The target is a nucleoid-associated protein of the YbaB/EbfC family from an unclassified member of Candidatus Peregrinibacteria.

Target sequence: MSVHMGLFDKAKNVYSIQKQAKAIKNELKKIHIEAESDGMKITMSGEQDFIECALTDELWTELTSSPYGKKKLGELFVKVAQKAVKKAQEIGSAKMKNIWGQLGG

Starting nanobody (VHH) binder, numbered sequentially along the chain: QVQLQESGGGLVEAGGSLRLSCLGSGLTFRNGFMGWFRQAPGKEREFVASIDLYDGDTNYADSVKGRFTISRDNAKNTVYLQMSSLKPEDTAVYYCAGFLIKELFVWGQGTQVTVSS

Folding the sequences together gives this model.
Amino acid sequence: MSVHMGLFDKAKNVYSIQKQAKAIKNELKKIHIEAESDGMKITMSGEQDFIECALTDELWTELTSSPYGKKKLGELFVKVAQKAVKKAQEIGSAKMKNIWGQLGG
Amino acid sequence: QVQLQESGGGLVEAGGSLRLSCLGSGLTFRNGFMGWFRQAPGKEREFVASIDLYDGDTNYADSVKGRFTISRDNAKNTVYLQMSSLKPEDTAVYYCAGFLIKELFVWGQGTQVTVSS
């Protein structure tokens, strides 16, 4: 008997699969990922929602004392945000693979 | 709201090939798993194949290994099942399913595949 023992082996029990998926998503909501560069820190959830963007006083002083401060702020945000997204994607994939592997998939 | 829609089912002779598609709407394929299940007359729904949308990692039921290939095109929000060397026992309704990072587990409506001898 080579029946699959994973999450999808319970396909006829849709409610059980949905409950497990909801538990995993609730766990991902609790995970906070931080990415930081050059005085900017962005916090993101494991579900890849942005939570916070924080600047150090030093960065703020640098930005507000430069005629190019607005451009630097925008460029820095894109850099740090992309870093945060990549980390969140990696953590999310690893988490879901672990659960998938436990279910024999 | 998230919806999955299968297509590509039909009648095919034993030994033949068929390609199923699953189009997602109301979602973006980034992280999660997409897969295919099937249900033959008088049988319970069973796992066929899955793919990790992030890195492309695949898994297959023993009964289809070497004959079926799952793939995805994240830009098109579409997952494919290439079925080859089809047998009468592959006859079933094929369902697309998704376990996505921001959504609950999602099912499609199913597409009939009939393999004649």

All structures and binding effects described here are predicted by computer rather than measured at the bench.

Does N59Q, at a CDR2 residue resting against the target's Gly105, reduce the binder's affinity? No, predicted affinity stays about as it is. Gln59 meets target Trp100 instead, apparently an even trade, and the starting design remains the baseline on which variants are built and judged.

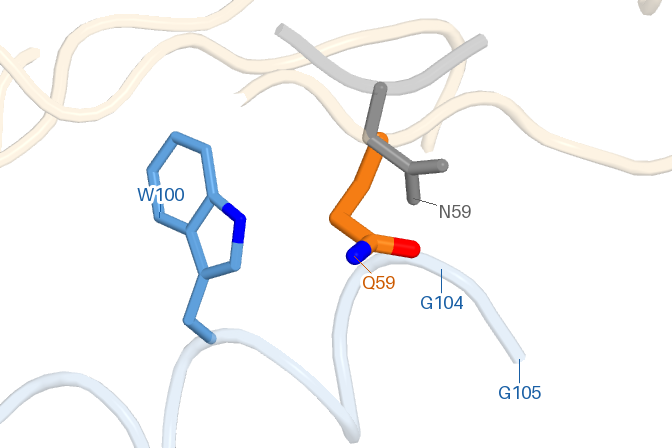
N59Q near target Trp100, Gly104 and Gly105, with the old side chain gray, the new one orange and target residues blue. Each close-up shows one of several predicted models, with close polar atoms joined by dashes; the text follows the consensus of the predictions, so the two can differ.

The binder's Lys102, in CDR3, forms a salt bridge with target Asp49. Is K102N a help, a hindrance, or neither? A hindrance to predicted binding, so lysine stays. The variant cannot be placed reliably on the target, but a short, neutral asparagine probably lacks the reach and charge to engage this acidic loop.

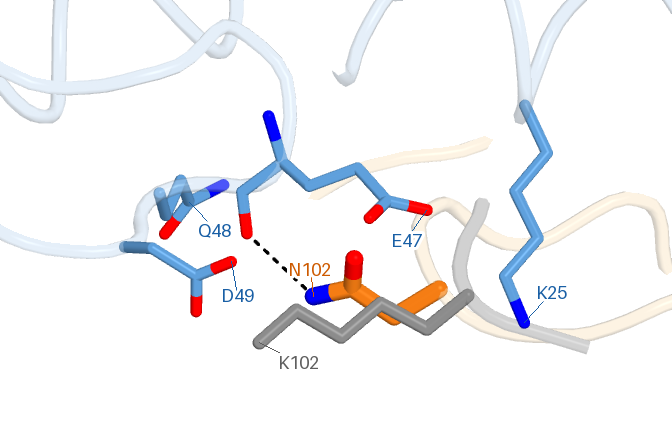
K102N with target Lys25, Glu47, Gln48 and Asp49.

Leu100 in CDR3 only grazes target Met96. Tighter or looser binding after L100Y? Neither, really, in the prediction, and the baseline stands. Tyr100 finds no lasting partner, which may explain why its ring adds nothing, although the binder's framework Phe47 picks up target Leu103.

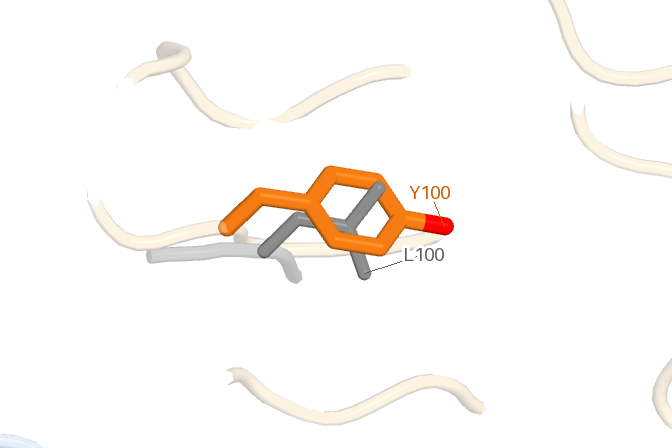
L100Y, with no target residue close enough to draw.

Ile101 in CDR3 lies against target Met96, and its backbone hydrogen-bonds to target Lys25. Could I101L give the binder a tighter hold? No, the modelled hold stays similar, and the substitution is not kept. Leu101 preserves both interactions and also touches target Glu47 and Gln48, suggesting that either aliphatic shape fits here.

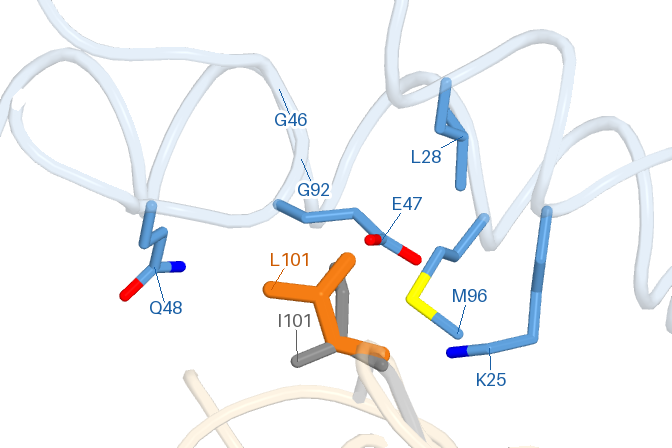
I101L among target Lys25, Glu47, Gln48 and Met96.

Asn31 in CDR1 hydrogen-bonds to target Gln48 and to the backbone of target Gln89, against which it also rests. What does N31H do to binding? It impairs predicted binding and is dropped. No dependable bound arrangement emerges. The bulkier histidine ring likely cannot reproduce the small amide's link between the target's loop and helix.

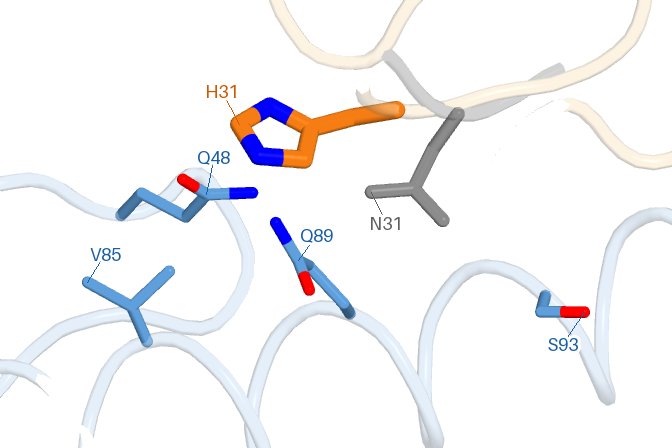
N31H with target Gln48, Val85, Gln89 and Ser93.

Asp52 in CDR2 makes a hydrogen bond to target Ser93 and a salt bridge to target Lys97. Does D52N reduce affinity? Yes, computed affinity falls, so aspartate stays. The variant's position on the target is uncertain. Because asparagine is nearly the same size, the missing negative charge is the likely cause.

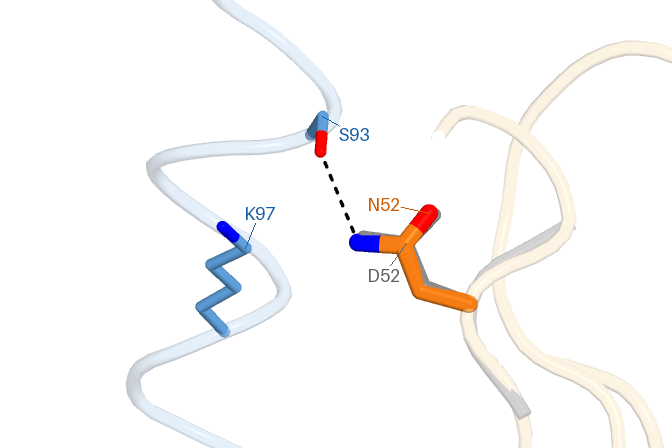
D52N beside target Ser93 and Lys97.

Tyr54 in CDR2 lies along a target helix, over Gln89, Glu90 and Ser93. What is the verdict on Y54N: help, hindrance, or neither? A predicted hindrance, and the baseline is unchanged. The new contacts cannot be established, but asparagine is presumably too small to cover the surface that the ring does.

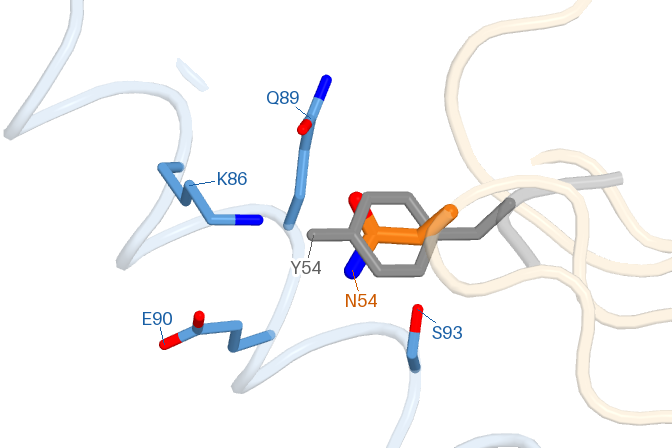
Y54N with target Lys86, Gln89, Glu90 and Ser93.

Phe99 in CDR3 nestles among target Ala21, Ile24 and Met96. Tighter or looser after F99W? Tighter, by prediction, and this variant becomes the baseline. Trp99 keeps those partners and reaches target Ile99, while the binder's Phe47 gains target Leu103. The larger indole ring probably fills this hydrophobic patch between helices more completely.

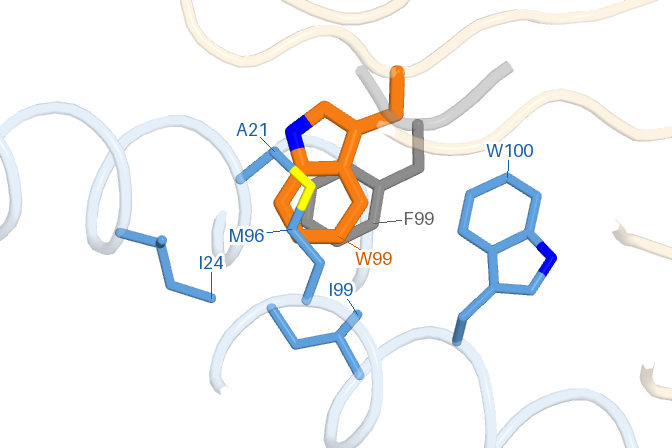
F99W among target Ala21, Ile24, Met96, Ile99 and Trp100.

In this baseline, the binder's Lys102 pairs with target Asp49 and makes a backbone hydrogen bond to target Lys25. Could K102R tighten the hold? No, the expected hold is much the same, and lysine is retained. Arg102 keeps the salt bridge and hydrogen-bonds to the backbone of target Glu47 and Gln48 instead of to Lys25. Taken with K102N, this suggests that the position suits a long, positive side chain of either kind.

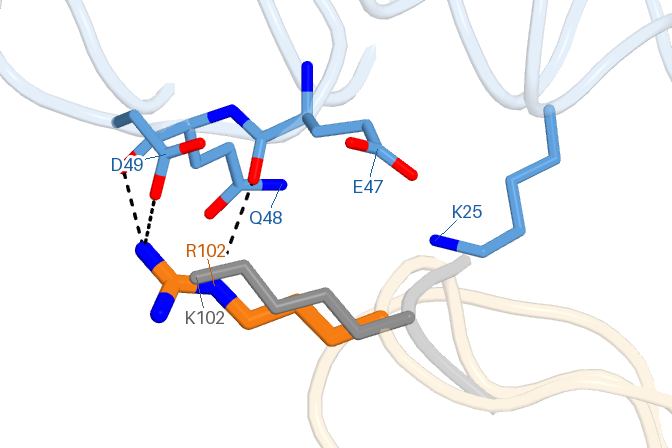
K102R with target Lys25, Glu47, Gln48 and Asp49.

Leu104 in CDR3 leans on target Lys22 and Lys25. How does L104Y affect binding? It leaves modelled binding essentially unchanged and is not carried forward. Tyr104 touches only Lys22, so a larger uncharged side chain seems to offer these lysines nothing extra.

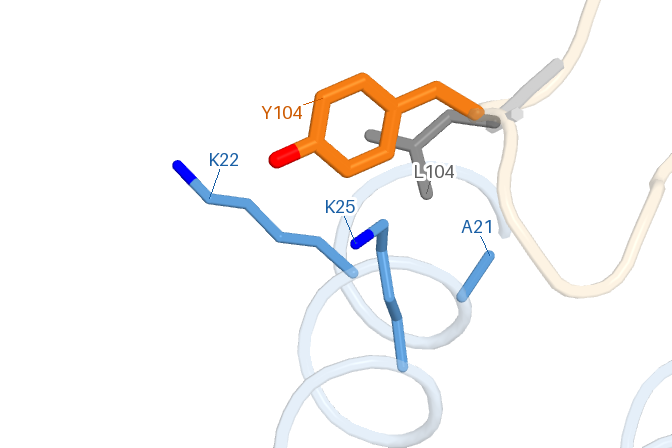
L104Y beside target Ala21, Lys22 and Lys25.

The binder's Tyr54 covers target Gln89, Glu90 and Ser93, and now also hydrogen-bonds to Glu90. Does Y54E reduce affinity? Yes, predicted affinity drops sharply, and tyrosine stays. No trustworthy placement is found. Glutamate removes the ring and would bring a negative charge near Glu90, plausibly adding repulsion to lost packing.

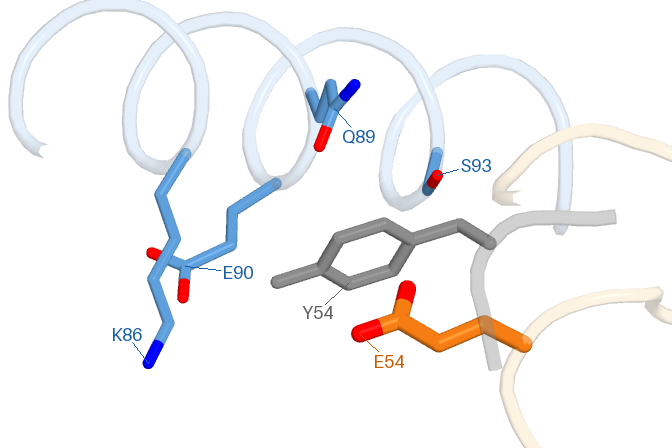
Y54E with target Lys86, Gln89, Glu90 and Ser93.

The binder's Leu100 has no persistent target contact in this baseline. Does L100Q help, hinder, or do neither? Neither, really, as computed, so leucine remains. Gln100 is just as unengaged, which probably explains why a neutral polar residue is tolerated. Elsewhere, framework Phe37 gains target Ile17 without evident benefit.

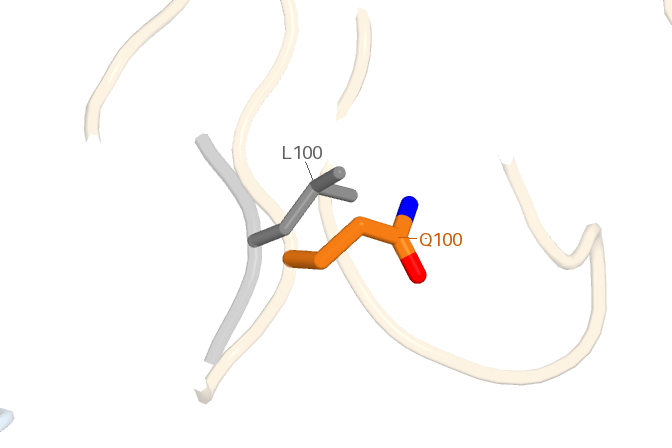
L100Q, with no target residue near enough to show.

Asp55 in CDR2 forms a salt bridge with target Lys97. Tighter or looser binding after D55Y? Looser, the prediction says, and the variant is set aside. Tyr55 settles against target Ser93, while the binder's Asp52 loses both its hydrogen bond to Ser93 and its salt bridge to Lys97. The substitution thus removes one charge pair, and its bulk appears to disrupt a neighboring one.

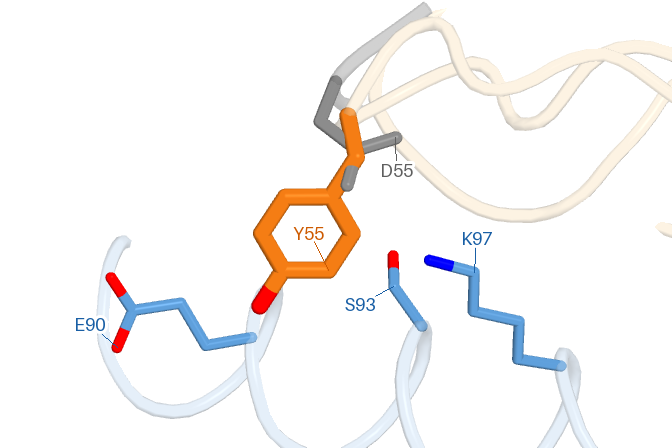
D55Y near target Glu90, Ser93 and Lys97.

Phe33 in CDR1 presses against target Met96, Lys97 and Trp100. Could F33Q give a tighter hold? Yes, a tighter predicted hold, and it joins F99W in the baseline. Gln33 still touches Met96 and hydrogen-bonds both to its backbone and to Trp100, so the amide may satisfy polar groups that a phenyl ring cannot. Other binder contacts rearrange and could contribute: Phe37 and Phe47 gain target Ile17, Phe47 trades target Leu103 for Lys12, and Phe37 and Phe105 leave target Trp100.

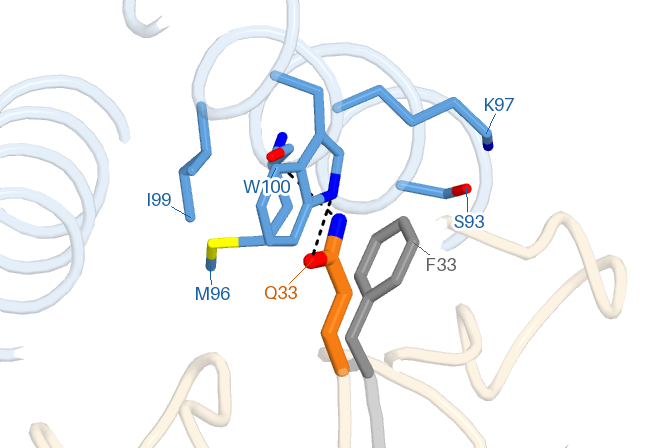
F33Q among target Ser93, Met96, Lys97, Ile99 and Trp100.

The binder's Tyr54 now hydrogen-bonds to target Lys86 and Glu90 while still covering Gln89, Glu90 and Ser93. What does Y54R do to binding? It severely impairs computed binding and is discarded. Arg54 only brushes Glu90, and the binder shifts. Its Asn31 exchanges hydrogen bonds to target Gln48 and the Gln89 backbone for a different bond to Gln89. Its Gln33 loses the bond to the target's Met96 backbone and, along with Phe37, comes to rest on target Trp100. A charge opposite to that of Glu90 seems a poor replacement for the ring.

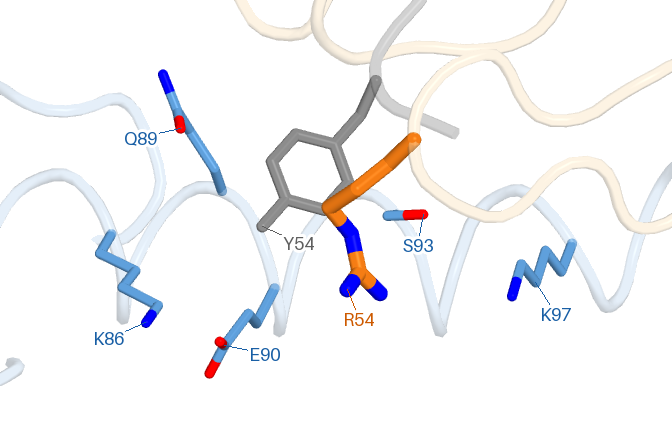
Y54R with target Lys86, Gln89, Glu90, Ser93 and Lys97.

Does L100R, at a binder leucine that merely skims target Met96, reduce affinity? Yes, predicted affinity falls steeply, and the baseline stands. The variant has no reliable bound arrangement, and leucine's sparse contacts do not explain the loss. Since tyrosine and glutamine are tolerated, the positive charge may be responsible, perhaps by disturbing CDR3 or repelling the lysine-rich target.

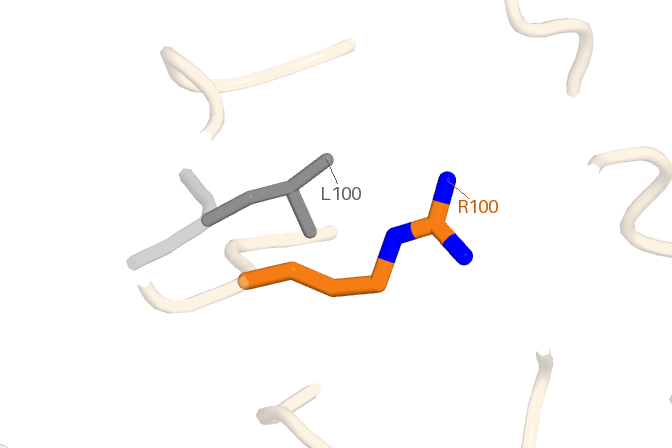
L100R, with no target residue within drawing range.

The binder's Leu104 now rests on target Lys22 alone. Is L104D a help, a hindrance, or neither? A help to predicted binding, and it enters the baseline alongside F33Q and F99W. Asp104 makes only glancing contact with target Lys25. Elsewhere, the binder's Trp99 regains target Ile99, and its Asp57 forms a salt bridge to target Lys97 as Asp52 loses one. Direct contacts at position 104 do not explain the gain, but longer-range attraction to Lys22 and Lys25, which neither leucine nor tyrosine offers, might.

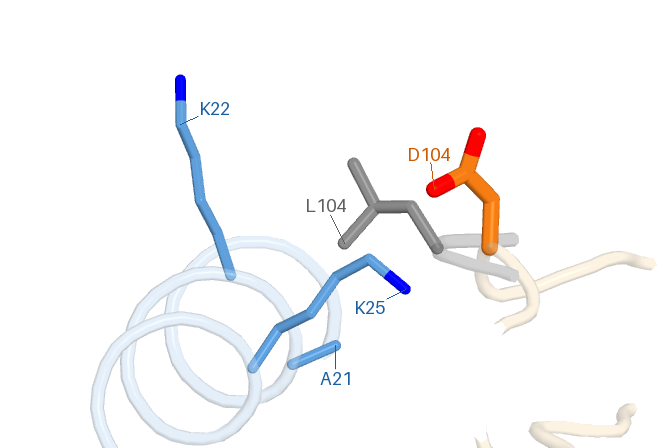
L104D beside target Ala21, Lys22 and Lys25.

Tighter or looser after Y54V, which replaces the binder's ring lying over target Gln89, Glu90 and Ser93? Looser, as modelled, so tyrosine is kept. Val54 touches Gln89 and Ser93 but misses Glu90, and the binder's Trp99 loses target Ile99. A small hydrophobic group apparently covers too little of the helix.

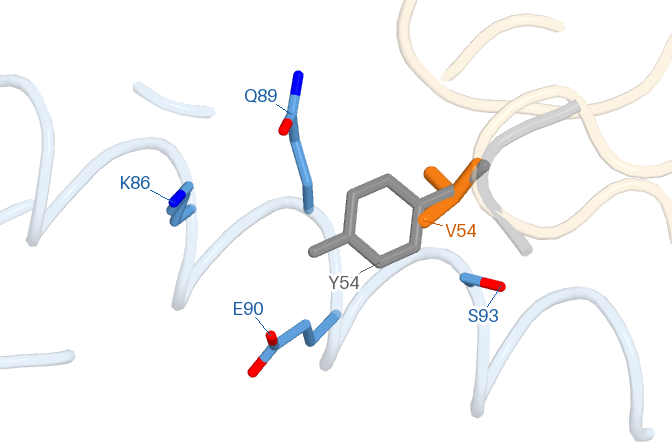
Y54V with target Lys86, Gln89, Glu90 and Ser93.

Arg30 in CDR1 just reaches target Gln89. Could R30H strengthen the hold? No, the predicted hold stays similar, and arginine remains. His30 has no stable partner, consistent with a position at the rim of the interface. The binder's Trp99 loses target Ile99 and its Lys102 loses the salt bridge to target Asp49, with no clear cost, so neither contact alone seems decisive.

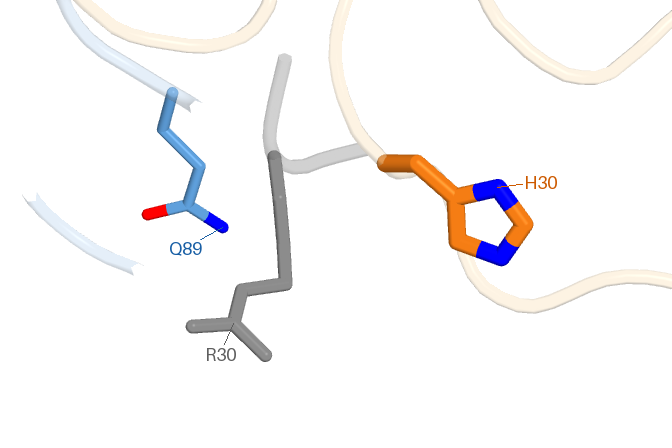
R30H near target Gln89.

The best design overall carries F33Q, F99W and L104D. It is predicted to bind far better than the starting nanobody, with moderate confidence in the modelled interface.

Final sequence: QVQLQESGGGLVEAGGSLRLSCLGSGLTFRNGQMGWFRQAPGKEREFVASIDLYDGDTNYADSVKGRFTISRDNAKNTVYLQMSSLKPEDTAVYYCAGWLIKEDFVWGQGTQVTVSS

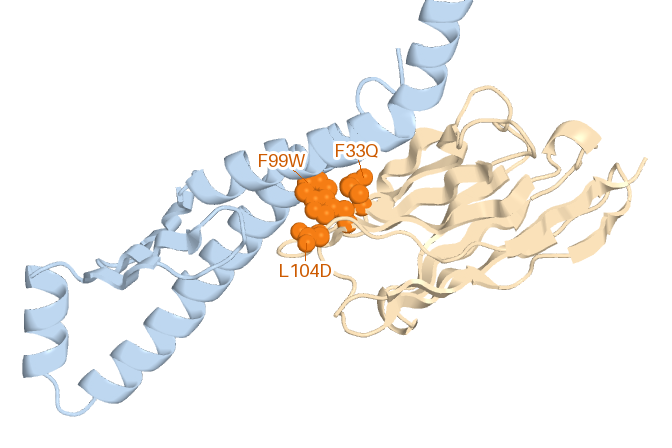
The final complex, with the target pale blue, the binder pale orange and the side chains that differ from the start as orange spheres.

For this target, the predictions favor a hydrophobic center with well-placed polar groups around it. A large aromatic at binder position 99, tryptophan over phenylalanine, suits target Ala21, Ile24, Met96 and Ile99, with isoleucine or leucine alongside at 101. The binder's Phe37, Phe47 and Phe105 extend this surface across target Ile17, Ile99, Trp100 and Leu103, although no variant tests them. Amides are favored at binder position 33, beside target Met96 and Trp100, and at 31, between target Gln48 and Gln89. At 54, tyrosine lying along the helix outperforms every replacement tried.

The predictions also favor matching the target's local charges: aspartates at binder positions 52 and 55 near target Lys97, supported by the untested Asp57, an aspartate at 104 near target Lys22 and Lys25, and lysine or arginine at 102 facing target Asp49. They disfavor small and especially charged replacements for Tyr54, histidine at 31, and the neutral substitutions tried at 52, 55 and 102. Positions 30 and 100 contribute little direct contact and accept some change, but arginine at 100 carries a large predicted penalty.